# A nanobody against an AcrR family regulator from Frigoribacterium faeni

A histidine projects from a helix of the target, an AcrR family transcriptional regulator from *Frigoribacterium faeni*, amid a patch of alanines and leucines bordered by charged residues. All structures and outcomes below came from computational prediction, and none was tested experimentally.

Target sequence: MARWRSDTRERLQAAALHLYLSRGYDETTAADIAEAAEVTERTFFRHFADKREVLFDGREFLTTAFVDRVASAPSDAEPLAIIASALDGAAAFFAPERREWSRSRQRIIDANPALQERELLKLAGLAVEIAEALRTRGVEEPAATLSAQSCLTVFGVAFAAWVADGETRPFGDIARATLHELTRVTAGPDAR

Starting nanobody: QVQLVESGGGSVQAGGSLRLSCVASGDVILIHAMGWFRQAPGKEREGVAALDRYFGKTYYADSVKGRFTVSLDNAKNTVYLQMNSLKPEDTALYYCAAKDLPRTKPLDPKNFDYWGQGTQVTVSA

This is the structural model for those sequences.
């Protein structure tokens, strides 16, 4: 029973991706997706509220991964170390077998302004959650907000590289390299 | 729109190993799954192994489970079939295949849209 429902959800996701890439997002209905996955439209709505939500499934778990790492960081950790830990937590969502899904999803989002807006809104909400977790740890403003925004900036740049054509490095490696580059770009005047 | 080219077939004695390769080209971003099928003389084409590109699920015919391994190199758009502990009954023309849509029967040849020309595998007793 549970394994059957998991397989159906994945078939619906794969069918949606294929139809969005081949026919177009606006031209694809929930009924079309259900038919392609060999299930009923009622079954589709049991798994997803609408055709858009297929592309945003599981985003709550990503938020939790960031926030839990911020909350569990050592009490004396500097914000940079907390951000590094949060990015490591997020890397679990971006295993190598998920890269092809992410590439296809990103192509669809990039082609549809309304989906881009939804993606950006969800990322902004994530930044608010991270900043709140940092404040709860006692990080003062504006450092809490700056740290949260920096985390999302690193995440965004790393994700874009991770889904680029020909890229094979694990997400975590790219994220760590990107965070390092941020520190180089933002390095203050030489304090020698 | 998708072209599939197999290689790696040949002759081997029972108990031996072979590795088949299949390179996909064309509209590869639309491919949901790739797999291997075989057809012995006088028999119908049957599914051997398949791999889902998005979720990493693998499927095997009962007759090859534990002996054959399907894998995918996404950077090269290449699917592999590692065949170990080969038996004379594994002798067949092996085809690479790919499909666009997620069907409920992952090894049913009717669900695959693109096919290679095949590569011969011969296992002598």
């Amino acid at each position: 029973m549970a394994r059957w429902r998991s397989d159906t959800r994945e078939r619906l996701q794969a069918a949606a991706l294929h139809l969005y890439l081949s026919r177009g997002y606006d031209e694809t209905t929930a009924a079309d997706i259900a038919e392609a996955a060999e299930v009923t439209e009622r079954t589709f709505f049991r798994h997803f509220a609408d055709k858009r939500e297929v592309l945003f499934d599981g985003r709550e778990f990503l938020t939790t991964a960031f926030v839990d790492r911020v909350a569990s960081a050592p009490s004396d950790a500097e914000p940079l170390a907390i951000i590094a830990s949060a990015l490591d937590g997020a890397a679990a969502f971006f295993a190598p077998e998920r890269r092809e899904w992410s590439r296809s999803r990103q192509r669809i989002i990039d082609a549809n302004p309304a989906l881009q807006e939804r993606e950006l809104l969800k990322l902004a909400g994530l930044a608010v959650e991270i900043a709140e977790a940092l404040r709860t740890r006692g990080v003062e403003e504006p450092a809490a907000t700056l740290s949260a925004q920096s985390c999302l900036t690193v995440f965004g740049v790393a994700f874009a590289a991770w889904v680029a054509d020909g890229e094979t490095r694990p997400f975590g490696d790219i994220a760590r390299a990107t965070l390092h580059e941020l520190t180089r770009v933002t390095a203050g005047p030489d304090a020698r | 729109q998708v072209q599939l080219v197999e290689s790696g077939g040949g002759s081997v004695q029972a108990g031996g190993s072979l590795r088949l390769s299949c390179v996909a080209s064309g509209d590869v971003i639309l491919i949901h799954a790739m797999g291997w099928f075989r057809q012995a003389p006088g028999k119908e084409r049957e599914g051997v192994a398949a791999l889902d590109r998005y979720f990493g699920k693998t499927y095997y015919a009962d007759s090859v489970k534990g002996r054959f391994t399907v894998s995918l190199d996404n950077a090269k758009n290449t699917v592999y079939l590692q065949m170990n502990s080969l038996k004379p009954e594994d002798t067949a023309l092996y085809y690479c295949a790919a499909k666009d849509l997620p069907r409920t029967k992952p090894l049913d040849p009717k669900n695959f849209d693109y096919w290679g020309q095949g590569t011969q595998v011969t296992v002598s007793a």

Residues were numbered sequentially along each chain, not by an antibody convention. Each candidate carried mutations in the nanobody and was compared with its parent, the best design up to that point.

## CDR1 and CDR3 along the His18 helix

Following mutation of leucine 101 to methionine in candidate 1, predicted binding was reduced. In the parent, this CDR3 leucine lay against target His18 and Ala36, whereas the mutant could not be docked reliably. Methionine is also hydrophobic, but its flexible, unbranched chain may have filled the space less well.

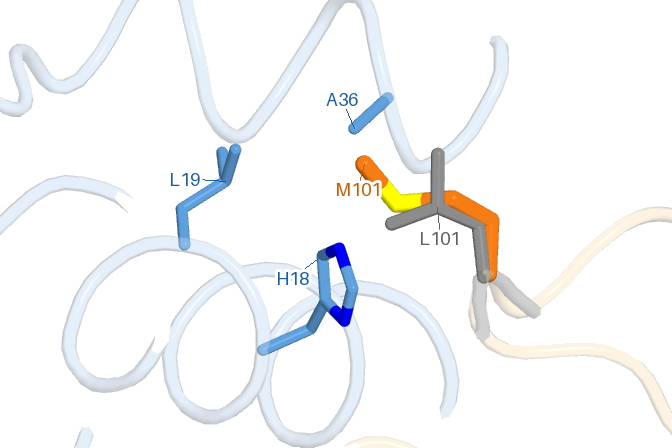
Leucine 101 to methionine near target His18, Leu19 and Ala36, with the old side chain gray, the new one orange and target residues blue. The close-ups each come from a single predicted structure, whose polar contacts are dashed; the text follows the consensus of the predictions, so the two can differ.

In candidate 2, introducing isoleucine 29 to asparagine and leucine 101 to arginine sharply lowered predicted binding. Ile29 of CDR1 had rested on target Leu21 and Arg107. Both mutations put polar groups in place of hydrophobic contacts, and either could have explained why no dependable complex emerged.

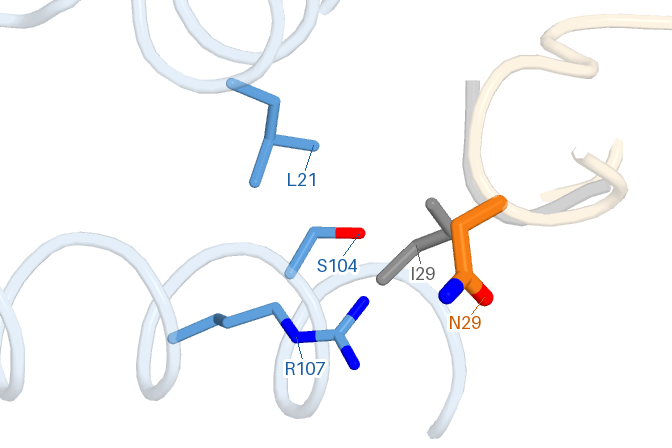
Isoleucine 29 to asparagine, laid onto the earlier pose, with target Leu21, Ser104 and Arg107.

Candidate 3 paired histidine 32 to phenylalanine with threonine 104 to lysine, which stabilized the modelled complex. Phe32 in CDR1 covered target Ala14 as the histidine had, offering a less polar partner for its methyl group. Lys104 in CDR3 kept the backbone hydrogen bond to target Glu38, also bonded to that residue's backbone, and gained packing against target Arg11 despite their like charges. Nanobody Phe55 lost contact with target Gln13. The two mutations were not tested separately, and both passed into the new parent.

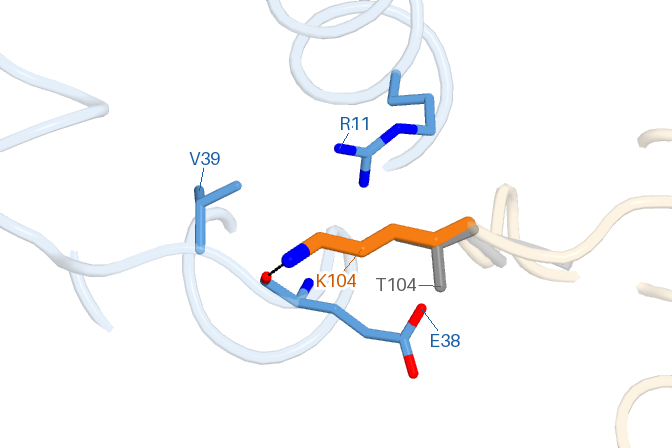
Threonine 104 to lysine beside target Arg11, Glu38 and Val39.

Predicted binding of candidate 4, given phenylalanine 55 to serine and leucine 101 to tryptophan, dropped steeply. Phe55 in CDR2 had contacted target Glu10, Arg98 and Trp101. Serine probably left that surface uncovered, while tryptophan may have crowded target His18, but no reliable pose was available to distinguish these explanations.

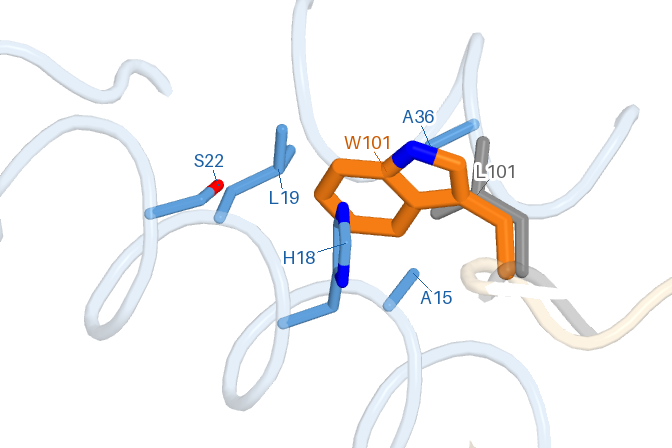
Leucine 101 to tryptophan, laid onto the earlier pose, with target Ala15, His18, Leu19, Ser22 and Ala36.

The model suggested that leucine 101 to serine, alone in candidate 5, severely hindered recognition. The complex was no longer well defined, presumably because a small polar side chain could not bridge target His18 and Ala36. Together with the methionine result, this implied that both hydrophobicity and shape mattered here.

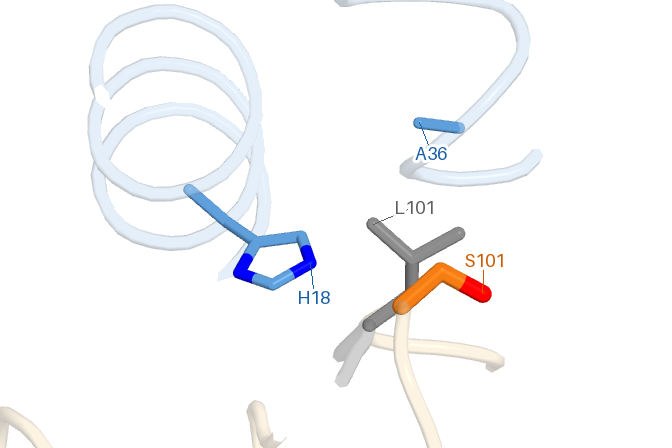
Leucine 101 to serine beside target His18 and Ala36.

Following isoleucine 29 to glutamine and lysine 104 to tyrosine in candidate 6, computed binding was reduced. Gln29 only grazed target Leu21 and Arg107. Tyr104 retained the backbone hydrogen bond to target Glu38 but lost the lysine's other contacts with Glu38 and Arg11. The interface thus thinned at both positions.

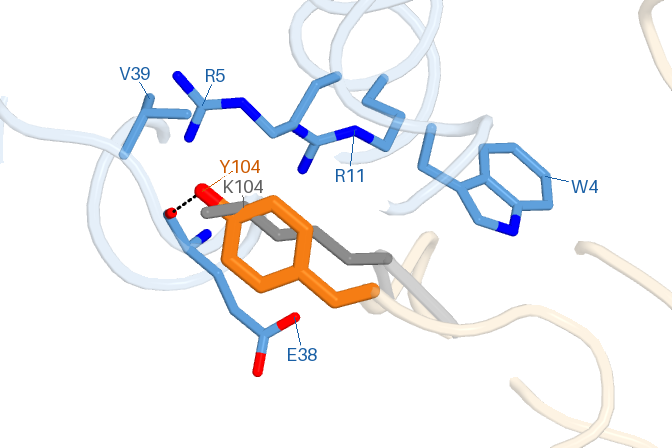
Lysine 104 to tyrosine among target Trp4, Arg5, Arg11, Glu38 and Val39.

## CDR2 and the central CDR3 contacts

Candidate 7 introduced phenylalanine 32 to arginine, phenylalanine 55 to tyrosine, aspartate 100 to glutamate and proline 102 to valine, greatly lowering predicted binding. No trustworthy pose remained. Pro102 had sat on target Arg11, Ala14 and Ala15, so valine may have loosened CDR3, and Arg32 may have brought charge onto target Ala14. No single cause could be assigned.

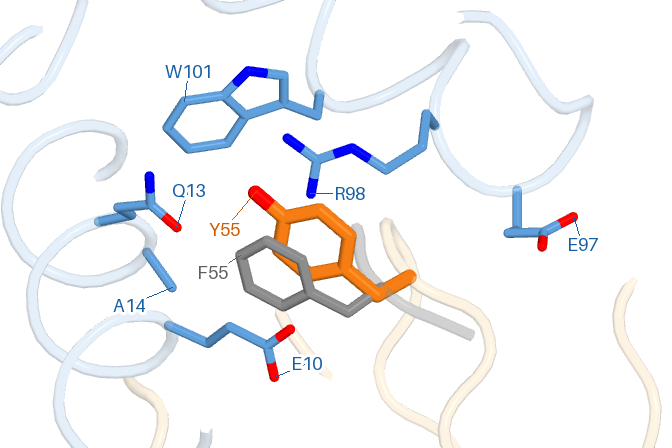
Phenylalanine 55 to tyrosine, laid onto the earlier pose, with target Glu10, Gln13, Ala14, Glu97, Arg98 and Trp101.

Aspartate 100 to leucine, the sole mutation in candidate 8, stabilized the predicted complex. Both the old and new CDR3 side chains lay against target His18. Leucine plausibly offered the ring a better nonpolar surface and avoided the cost of partly burying a carboxylate. This candidate became the parent.

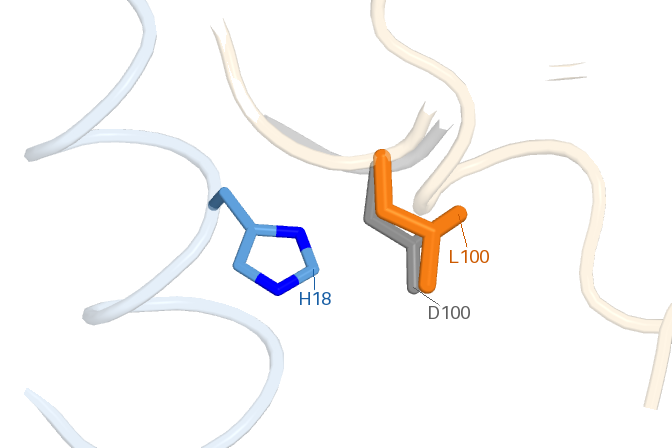
Aspartate 100 to leucine beside target His18.

Modelled binding of candidate 9, given phenylalanine 55 to tryptophan and lysine 104 to isoleucine, dropped. Trp55 kept this parent's contacts with target Glu10, Gln13 and Trp101 and added Ala14 and Arg98. Ile104 reached target Trp4 and still touched Arg11 and Glu38, but gave up the lysine's hydrogen bond to the Glu38 backbone. That loss may have contributed; broader packing alone did not make a better design.

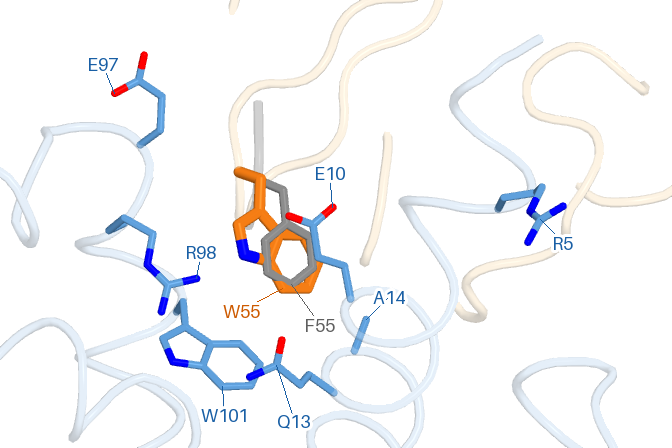
Phenylalanine 55 to tryptophan, with target Glu10, Gln13, Ala14, Arg98 and Trp101 among the surrounding residues.

For candidate 10, the model suggested that phenylalanine 55 to tyrosine, lysine 57 to proline, leucine 100 to phenylalanine and arginine 103 to lysine together strongly hindered recognition. Lys57 had formed salt bridges with target Asp7 and Glu10, which proline could not supply. Proline might also have distorted CDR2, although the uncertain pose left all four mutations suspect.

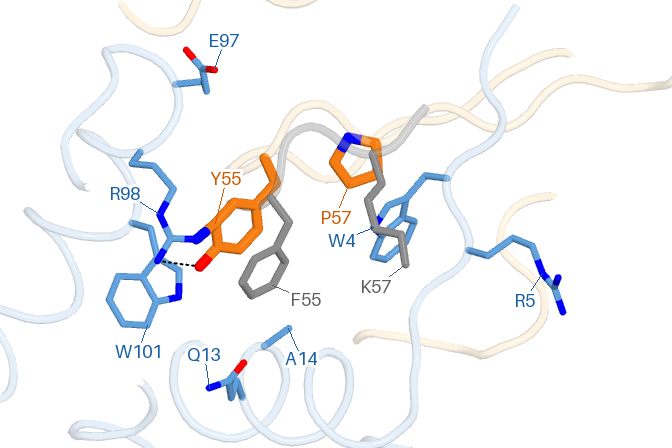
Phenylalanine 55 to tyrosine and lysine 57 to proline, near target Trp4, Arg5, Gln13, Arg98 and Trp101.

Following arginine 53 to serine, tyrosine 54 to phenylalanine, leucine 100 to tyrosine and leucine 101 to glycine in candidate 11, predicted binding was greatly reduced. Arg53 had paired with target Glu100, and Tyr54 had nestled among target Ala14, Leu17, Glu100 and Trp101. Losing the salt bridge and the Leu101 side chain could readily have accounted for the unresolved complex, so little was learned about Phe54 or Tyr100.

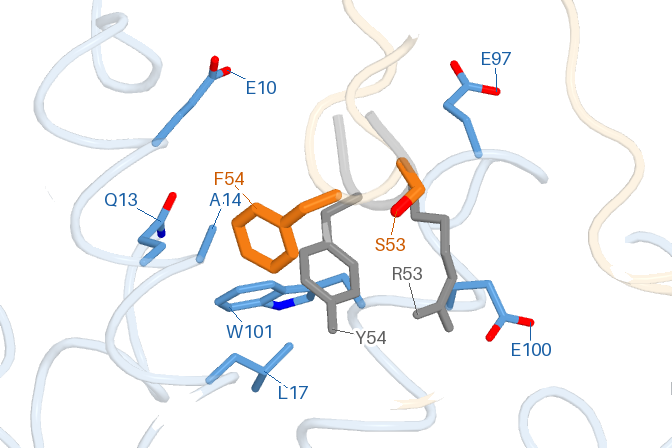
Tyrosine 54 to phenylalanine and arginine 53 to serine, laid onto the earlier pose, near target Ala14, Leu17, Glu100 and Trp101.

## The Glu38 edge and peripheral positions

In candidate 12, introducing arginine 103 to histidine left predicted binding essentially intact. Arginine had simply rested on target Glu38; histidine did so too and added a hydrogen bond. That bond brought no clear benefit, perhaps because it merely offset the lost positive charge. The parent was retained.

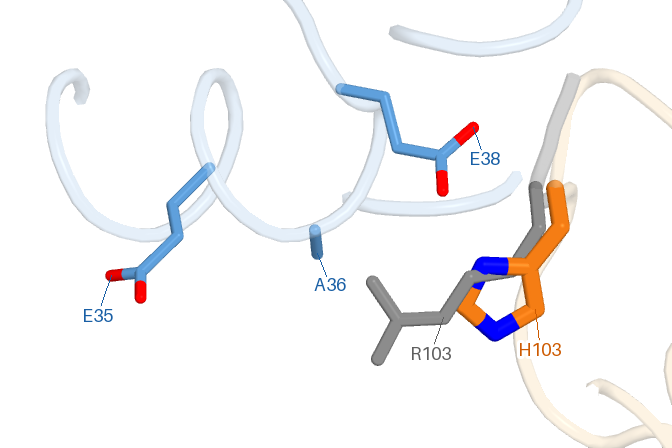
Arginine 103 to histidine beside target Glu35, Ala36 and Glu38.

Phenylalanine 112 to tryptophan, in candidate 13, left the modelled complex about as stable as before. Neither CDR3 side chain made persistent contact with the target. A backbone hydrogen bond from nanobody Leu30 to target His18 disappeared without evident cost, and the mutation was not kept.

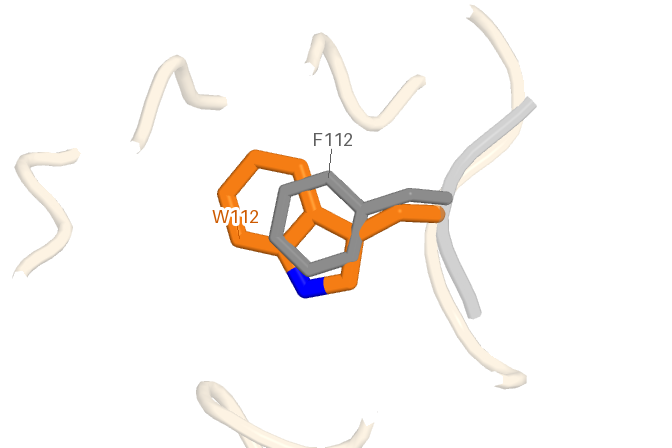
Phenylalanine 112 to tryptophan, with no target residue close enough to be drawn.

Predicted binding of candidate 14, given glycine 56 to alanine, lysine 99 to alanine, arginine 103 to histidine and aspartate 108 to glutamate, rose. His103 again hydrogen-bonded to target Glu38, Ala56 just brushed target Glu97, and positions 99 and 108 stayed clear of the target. Since His103 alone had been neutral, the gain probably involved the other mutations, possibly through loop conformation, but the contacts did not explain it. All four were carried forward.

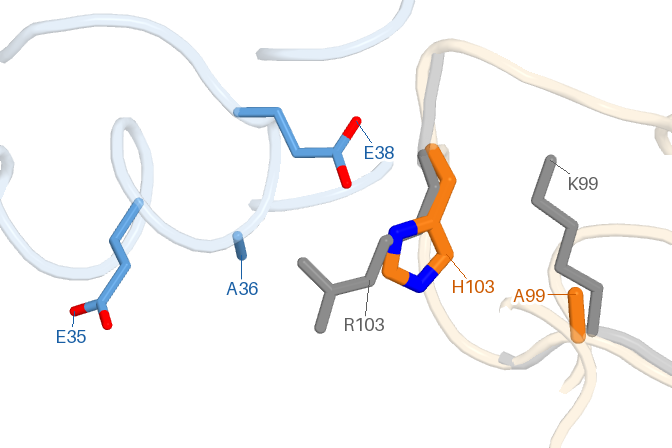
Arginine 103 to histidine and lysine 99 to alanine, with target Glu35, Ala36 and Glu38.

## The Tyr54 pocket and neighbouring loops

The model suggested that isoleucine 29 to tryptophan, leucine 30 to tryptophan, tyrosine 54 to arginine and leucine 101 to threonine, combined in candidate 15, severely hindered recognition. In the parent, Leu30 packed against target His18, Leu21 and Ser22, and Tyr54 hydrogen-bonded to target Ser104 within its pocket. With contacts altered in every CDR, the nanobody found no settled position.

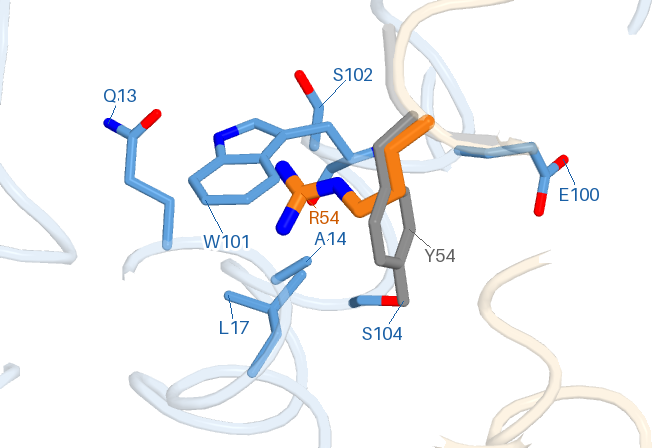
Tyrosine 54 to arginine, laid onto the earlier pose, near target Ala14, Leu17, Glu100, Trp101 and Ser104.

Following tyrosine 54 to lysine, leucine 100 to tyrosine, proline 102 to isoleucine and histidine 103 to arginine in candidate 16, computed binding was much reduced. The docking was again unreliable. Arg103 had served in earlier parents, so likelier causes were a charge in place of the ring beside target Leu17 and Trp101, or extra bulk along the His18 helix.

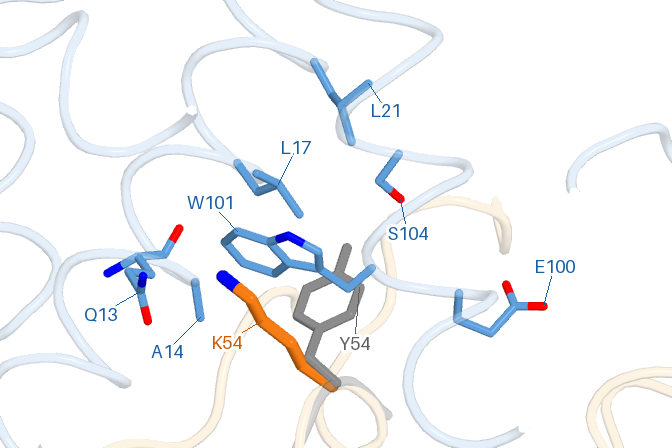
Tyrosine 54 to lysine, laid onto the earlier pose, near target Ala14, Leu17, Glu100, Trp101 and Ser104.

In candidate 17, introducing leucine 30 to tryptophan and tyrosine 54 to arginine sharply lowered predicted binding. This pair from candidate 15 was therefore sufficient to abolish a well-defined pose. Arginine could in principle have paired with target Glu100, but probably suited the nonpolar part of the pocket poorly. Crowding by Trp30 near target His18 and Leu21 was also possible.

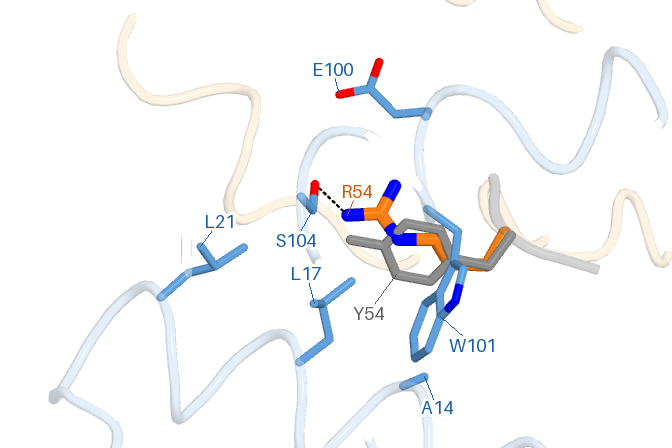
Tyrosine 54 to arginine among target Ala14, Leu17, Leu21, Glu100, Trp101 and Ser104.

## The interface as a whole

Candidate 14 was the best design overall, with a confidently modelled interface and far better predicted binding than the starting nanobody. It differed from the start by Phe32, Ala56, Ala99, Leu100, His103, Lys104 and Glu108.

Final nanobody: QVQLVESGGGSVQAGGSLRLSCVASGDVILIFAMGWFRQAPGKEREGVAALDRYFAKTYYADSVKGRFTVSLDNAKNTVYLQMNSLKPEDTALYYCAAALLPHKKPLEPKNFDYWGQGTQVTVSA

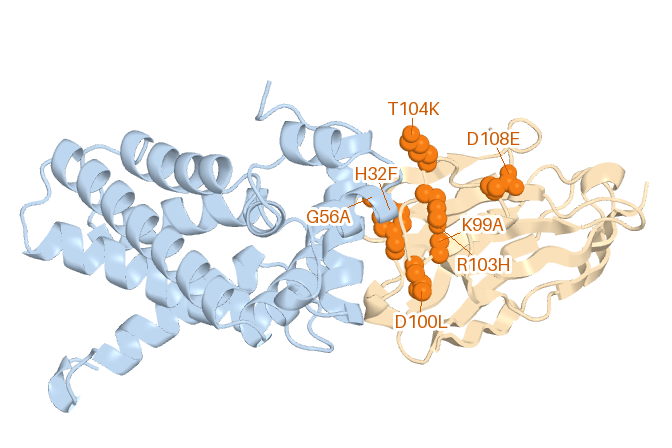
The final complex, with the target pale blue, the nanobody pale orange and side chains that differ from the start as orange spheres.

The predictions favored nonpolar cover for the target's His18 helix. The firmest evidence, from single mutations, supported leucine at nanobody positions 100 and 101. Ile29 and Leu30 by target Leu21, and Phe32 and Pro102 over target Ala14, completed that cover, although they were varied only in combinations.

In CDR2, the favored designs kept aromatic Tyr54 and Phe55 against target Trp101, flanked by positive charges: Arg53 for target Glu100, and Lys57 for target Asp7 and Glu10. At target Glu38 they used the hydrogen bonds of Lys104, while position 103 accepted arginine or histidine.

The predictions argued most directly against shrinking or unbranching nanobody Leu101 and against aspartate at position 100. More tentatively, they disfavored polar residues at position 29, a charge at 54, larger rings at 30 or 100, and replacing Pro102 or the salt-bridging residues of CDR2.